The target is an XRE family transcriptional regulator from Eubacteriales.

Target sequence: MIIYKIDVLNELKKHGYNTYKIKKEKIFNQTQMQKMRNGEKITFETLNKLCELTELQPGDILEYRKEI

Starting nanobody, numbered sequentially along the chain: QVQLVESGGGLVQAGDSLRLSCAASGRTSSMYYDGWFRQALGKEREFVAVINQSGEITYYTDSVKGRFTISRDNAKNTVYLQMNSLKPEDTAVYYCARGPQVVDGVPDGAGYYDYWGQGTQVTVSS

Folding the sequences together gives this model.
Amino acid sequence: MIIYKIDVLNELKKHGYNTYKIKKEKIFNQTQMQKMRNGEKITFETLNKLCELTELQPGDILEYRKEI
Amino acid sequence: QVQLVESGGGLVQAGDSLRLSCAASGRTSSMYYDGWFRQALGKEREFVAVINQSGEITYYTDSVKGRFTISRDNAKNTVYLQMNSLKPEDTAVYYCARGPQVVDGVPDGAGYYDYWGQGTQVTVSS
């Protein structure tokens, strides 16, 4: 399964994107924020924006884990 | 790293309730799931229930639905399994576990979990 390697919202906060700023600047809508908060699947559009704001690569955010 | 310690196991009669606790210590740098697994004598370890970090998402194996409730108190770093209407078939060692948040699907396999508690025995007599 694909896993999250980081806490996405905490990483955004470290880069100055708290919930208030995200809502005020309409960076993500409420559905996108809820999916990130709960670690649910996100779109490539959301992933692209995350990489832009956090300066991370997709492989810093996600990893494939094979179950034994 | 993360340490998990279960408590609340014991010997009870069929129809009784028990509440298991899993106290977590240490730091986790990613989002995570916490789960309960159980292992009856001579059987493989099986999935019971899982809860995400916020507590908003839960899943249960079919045999415990409606009887067991997983919950968490993040102020205490503790996960609970409330077990109601216990049956002899629920007799097992119960383990709590922590693994990374999965993007899609239910992490119902033991191989998805990196940290395990020592286990607590639950025995349900008829």

All structures and effects on binding described here are computed predictions, not laboratory measurements.

The first trial combines P100G, G109S, G111Y and D114P in the binder's CDR3 and is predicted to bind far worse. Originally, P100 rests against target I3 and R65, and D114 forms a salt bridge with R65, while both glycines only graze the target. The variant has no reliable pose, but losing the proline's rigidity and the aspartate's charge could both be costly. The starting design remains the running best.

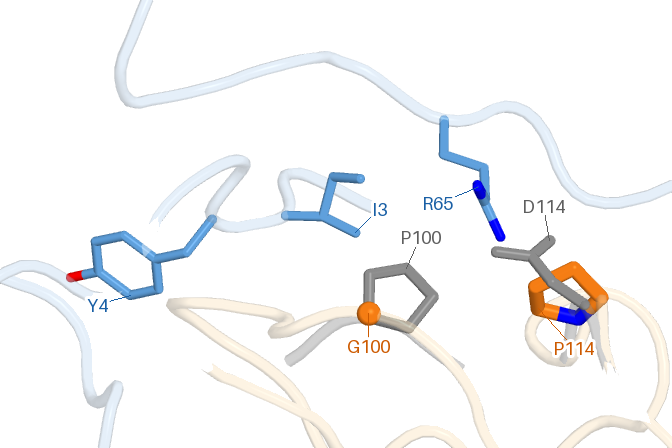
P100G and D114P, overlaid on the earlier pose near target I3, Y4 and R65, with old side chains gray, new ones orange and target residues blue. The close-ups each come from a single predicted structure, whose polar contacts are dashed; the discussion ignores those that don't recur across predictions.

Pairing E56S in CDR2 with G99I in CDR3 is expected to hurt greatly. Binder E56 hydrogen-bonds to target Q34 and N38, whereas G99 has no lasting contact. Serine shortens the reach and isoleucine stiffens the backbone, but the model cannot place this variant, so the cause is unclear.

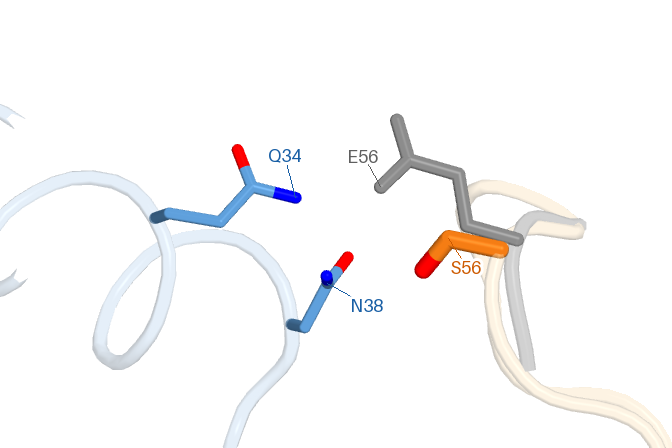
E56S, overlaid on the earlier pose beside target Q34 and N38.

With M31R in CDR1 and P100A, the nanobody is predicted to bind worse. Its M31 lies against target Y4, D7, V8 and G39, a partly nonpolar patch that may suit methionine better than charged arginine. Alanine also removes the ring that meets target I3 and R65. The new contacts are uncertain.

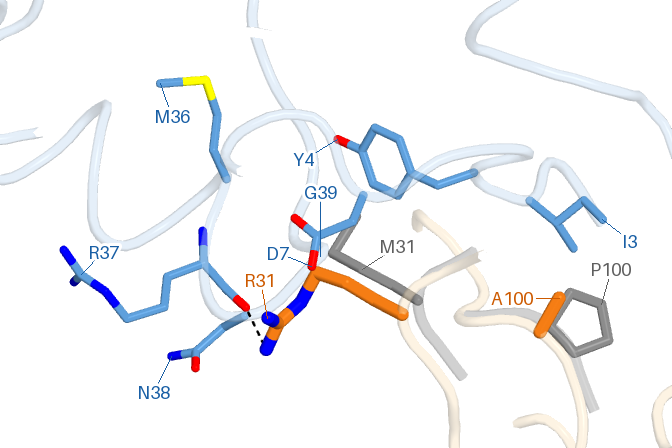
M31R and P100A near target I3, Y4, D7 and G39.

The CDR3 mutations Q101T and G109L are predicted to be harmless, though no improvement, and are not kept. Binder T101 loses glutamine's hydrogen bond to the target G39 backbone but retains the main-chain bond with target Y4, which needs no particular side chain. Binder L109 now leans on target E67. Elsewhere, binder N52 gains a hydrogen bond to target N38 and binder V103 loses its backbone bond with target K41, so gains and losses may cancel.

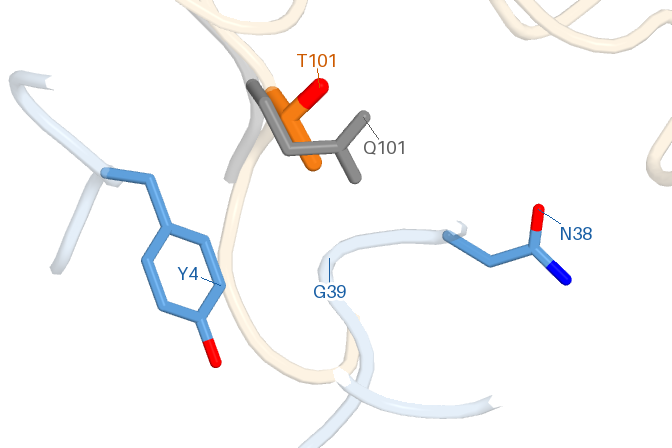
Q101T beside target Y4, N38 and G39.

Next, V103L and Y113L in CDR3 are predicted to be harmful. Binder V103 makes backbone hydrogen bonds with target I2 and K41 and nestles among I2, I3, Y4 and K41. Binder Y113 has no persistent contact. No dependable pose emerges, but leucine is longer and less inclined toward an extended backbone, so it may fit valine's place poorly.

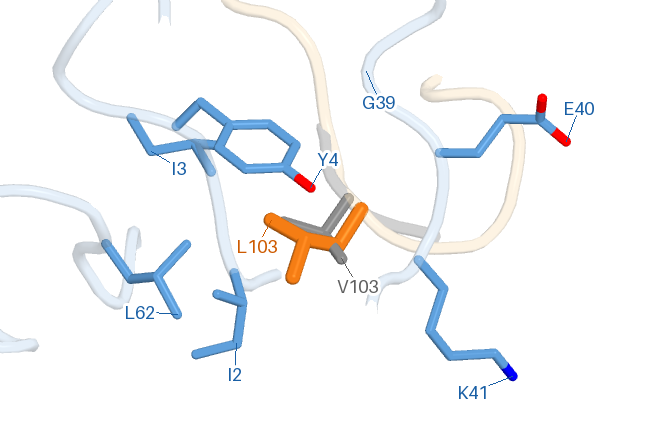
V103L among target I2, I3, Y4 and K41.

S29D in CDR1 together with Y112R in CDR3 is expected to hurt. Binder S29 only brushes target I6 and D7, while Y112 lies against target M1 and E67. Aspartate might repel D7, and arginine gives up an aromatic surface suited to methionine, although the pose is too uncertain to confirm either idea.

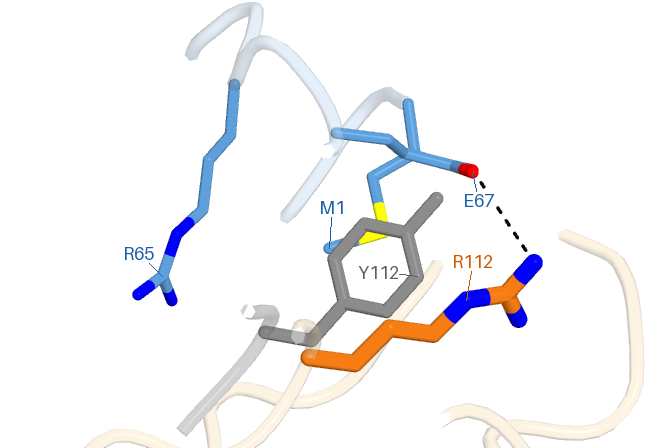
Y112R near target M1, R65 and E67.

The variant carrying P100V and V103N is predicted to bind far worse and cannot be confidently placed. Both binder positions originally touch target I3. Valine lacks proline's backbone constraint, and asparagine brings a polar amide to the largely hydrophobic site around target I2, I3 and Y4. Either could unsettle the loop.

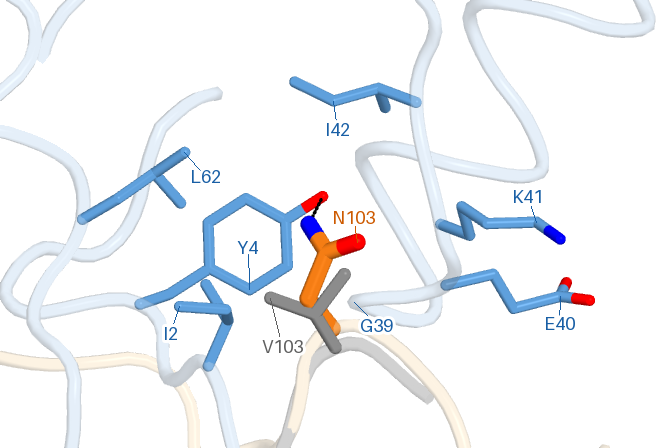
V103N among target I2, Y4, K41 and L62.

For S29P with Y113I, predicted binding is about the same. Like the serine, binder P29 only skims target I6 and D7, and position 113 still has no steady partner, which probably explains the tolerance. Binder N52 gains a hydrogen bond to target N38 as binder E56 loses one to target Q34. Neither mutation is carried forward.

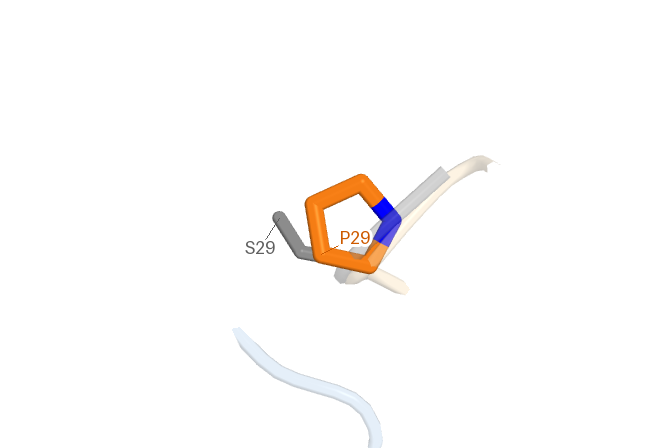
S29P, with no target residue close enough to draw.

Combining A110Y and Y112N in CDR3 is predicted to be harmful. Binder A110 has only a glancing contact with target E67, and asparagine at 112 offers much less surface than tyrosine to target M1 and E67. The pose is unresolved, but a ring added two positions away does not appear to compensate.

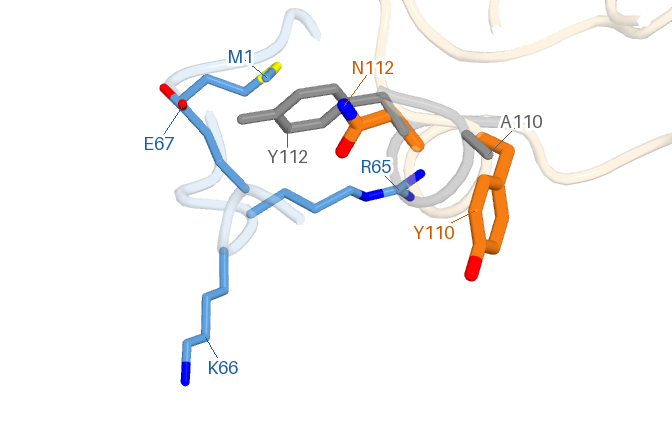
Y112N and A110Y near target M1, R65, K66 and E67.

A trial of S30R, M31P, P100A and V102P is predicted to bind worse, with no trustworthy pose. Binder S30 sits against target K5 and I6, so arginine could meet a like charge. Proline would reshape the binder's contact with target Y4 at position 31 and with target M1 at position 102, while position 100 loses its ring. The effects cannot be separated.

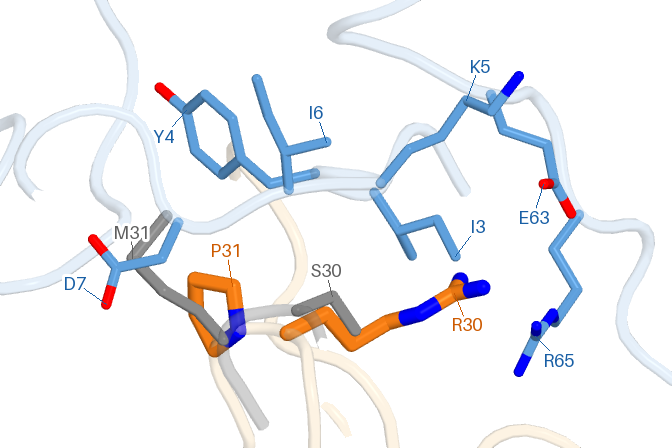
M31P and S30R near target Y4, K5, I6 and D7.

Together, S30A, N52D, D104L and Y112A are expected to hurt. Leucine cannot reproduce the salt bridge from binder D104 to target K41, and alanine removes the ring beside target M1. The other mutations alter small polar groups near target K5 and N38. These losses are plausible causes, though the variant's own contacts are unknown.

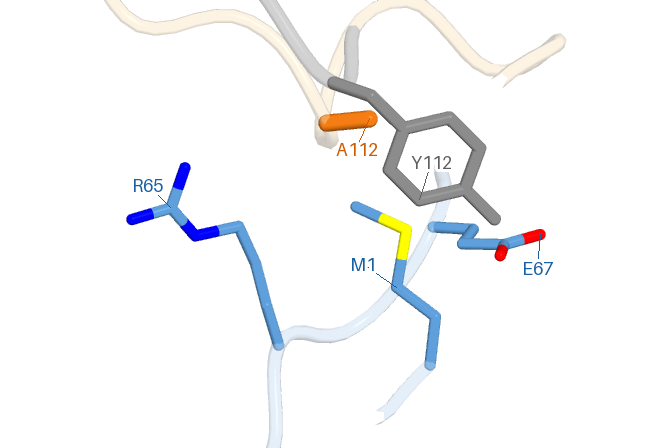
Y112A near target M1, R65 and E67.

Predicted binding is also worse with S30V, V103P, Y112S and Y113Q, and the pose is again uncertain. Proline has no backbone NH to donate, which could disrupt the pairing of binder position 103 with target I2 and K41. Serine at 112 offers little to target M1, so this result cannot be assigned to the proline alone.

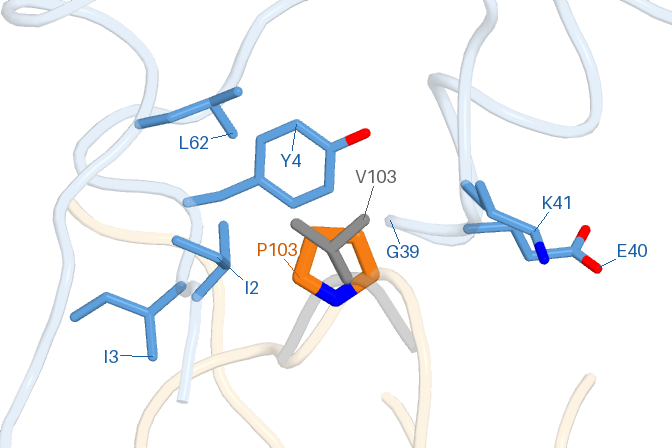
V103P among target I2, I3, Y4 and K41.

I57A in CDR2 and Q101S are predicted to be harmless overall. Binder A57 gives up isoleucine's contacts with target N38 and E40, and S101 leaves target G39 but keeps the backbone bond with target Y4. Binder E56 and V103 also lose some packing. The two original side chains thus seem dispensable, but without a gain the running best is unchanged.

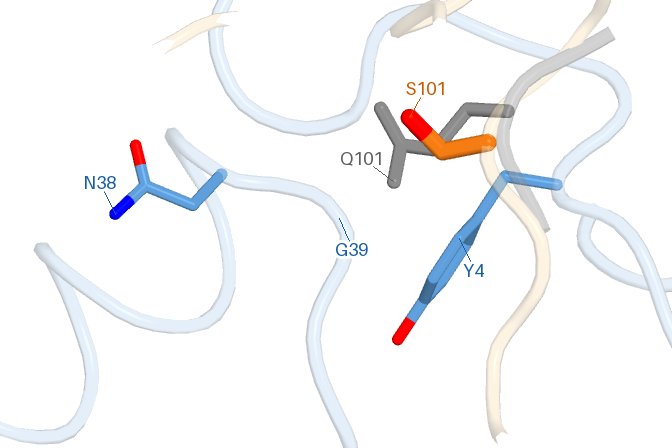
Q101S beside target Y4, N38 and G39.

Introducing I57Y and V102I is expected to hurt. Both enlarge binder side chains that already touch the target, I57 at N38 and E40, and V102 at M1. Crowding is possible at either site, but there is no reliable pose to show it.

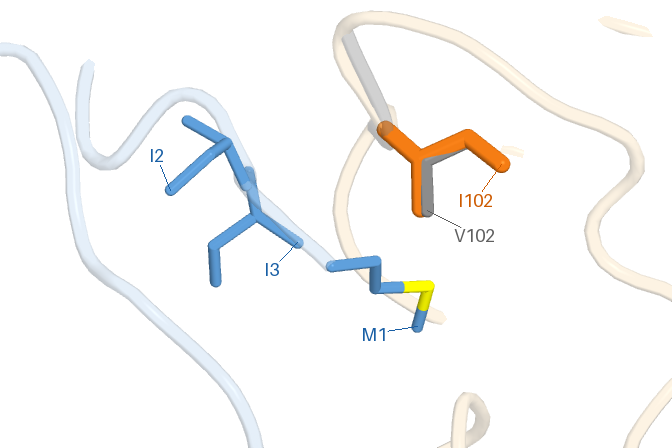
V102I near target M1, I2 and I3.

The combination of S30Q, Y33L, E56S and D108T is predicted to bind better and becomes the running best. Binder Q30 trades serine's close fit against target K5 and I6 for light contacts from I3 through D7. Binder S56 loses target Q34, but its hydroxyl is compatible with the retained hydrogen bond to target N38. Binder positions 33 in CDR1 and 108 in CDR3 have no steady contact before or after. The contacts do not explain the gain, which may arise from loop shape or the removal of negative charge.

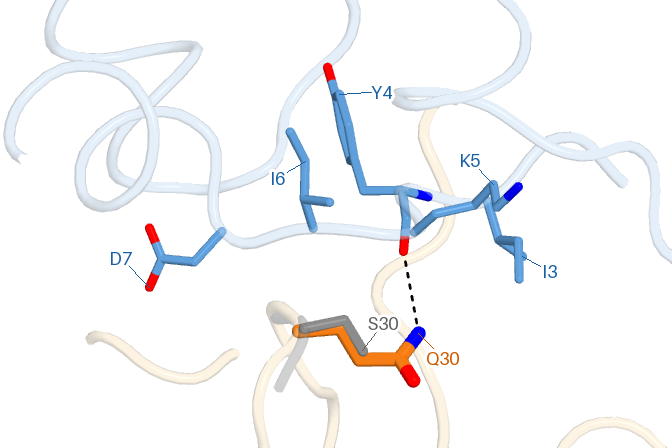
S30Q alongside target I3, Y4, K5, I6 and D7.

Added to that design, S29V and G99I are predicted to be helpful, and both are kept. Binder V29 now grazes only target D7, and I99 lightly touches target R65. Farther along CDR3, G111 gains a backbone hydrogen bond with target I68, suggesting that the branched side chains may act through loop conformation. G99I and E56S were predicted to be very harmful as a pair in the starting design, so their effect seems to depend on the surrounding mutations.

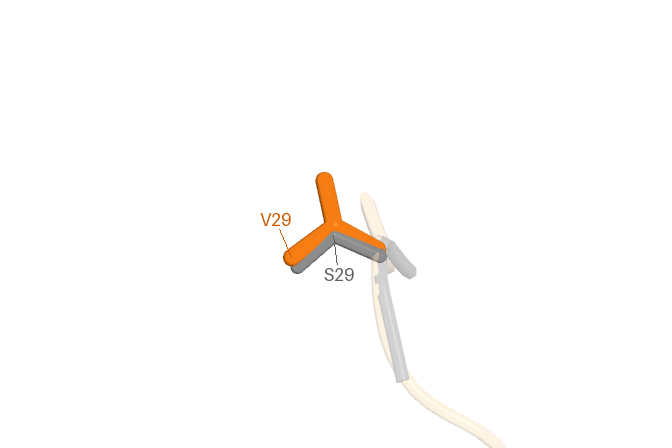
S29V, with no target residue near enough to be shown.

The best design overall carries S29V, S30Q, Y33L, E56S, G99I and D108T. It is predicted to bind far better than the start, with moderate confidence in the interface.

Final sequence: QVQLVESGGGLVQAGDSLRLSCAASGRTVQMYLDGWFRQALGKEREFVAVINQSGSITYYTDSVKGRFTISRDNAKNTVYLQMNSLKPEDTAVYYCARIPQVVDGVPTGAGYYDYWGQGTQVTVSS

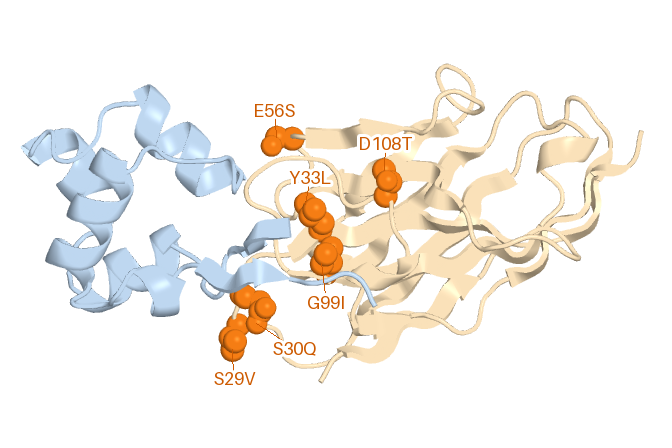
The final complex, with the target pale blue, the binder pale orange and side chains that differ from the start as orange spheres.

For this target, the predictions favor a CDR3 whose backbone pairs with target I2, Y4 and K41 through binder positions 101 and 103. The side chain at 101 can shrink, whereas compact, hydrophobic valine is preferred at 103. Around them, the favored binder residues are proline at 100 against target I3 and R65, valine at 102 and aromatic tyrosine at 112 against target M1, and aspartates at 104 and 114 opposite target K41 and R65. Binder M31 covers target Y4, D7 and G39, and a small polar residue at 56 suffices for target N38.

The predictions argue against replacing binder M31, P100, V103 or Y112, removing either salt bridge, or enlarging positions 57 and 102 together. Each caution rests on combined mutations, so individual contributions remain inferred. The predicted gains come from changes at the margins that leave this core in place.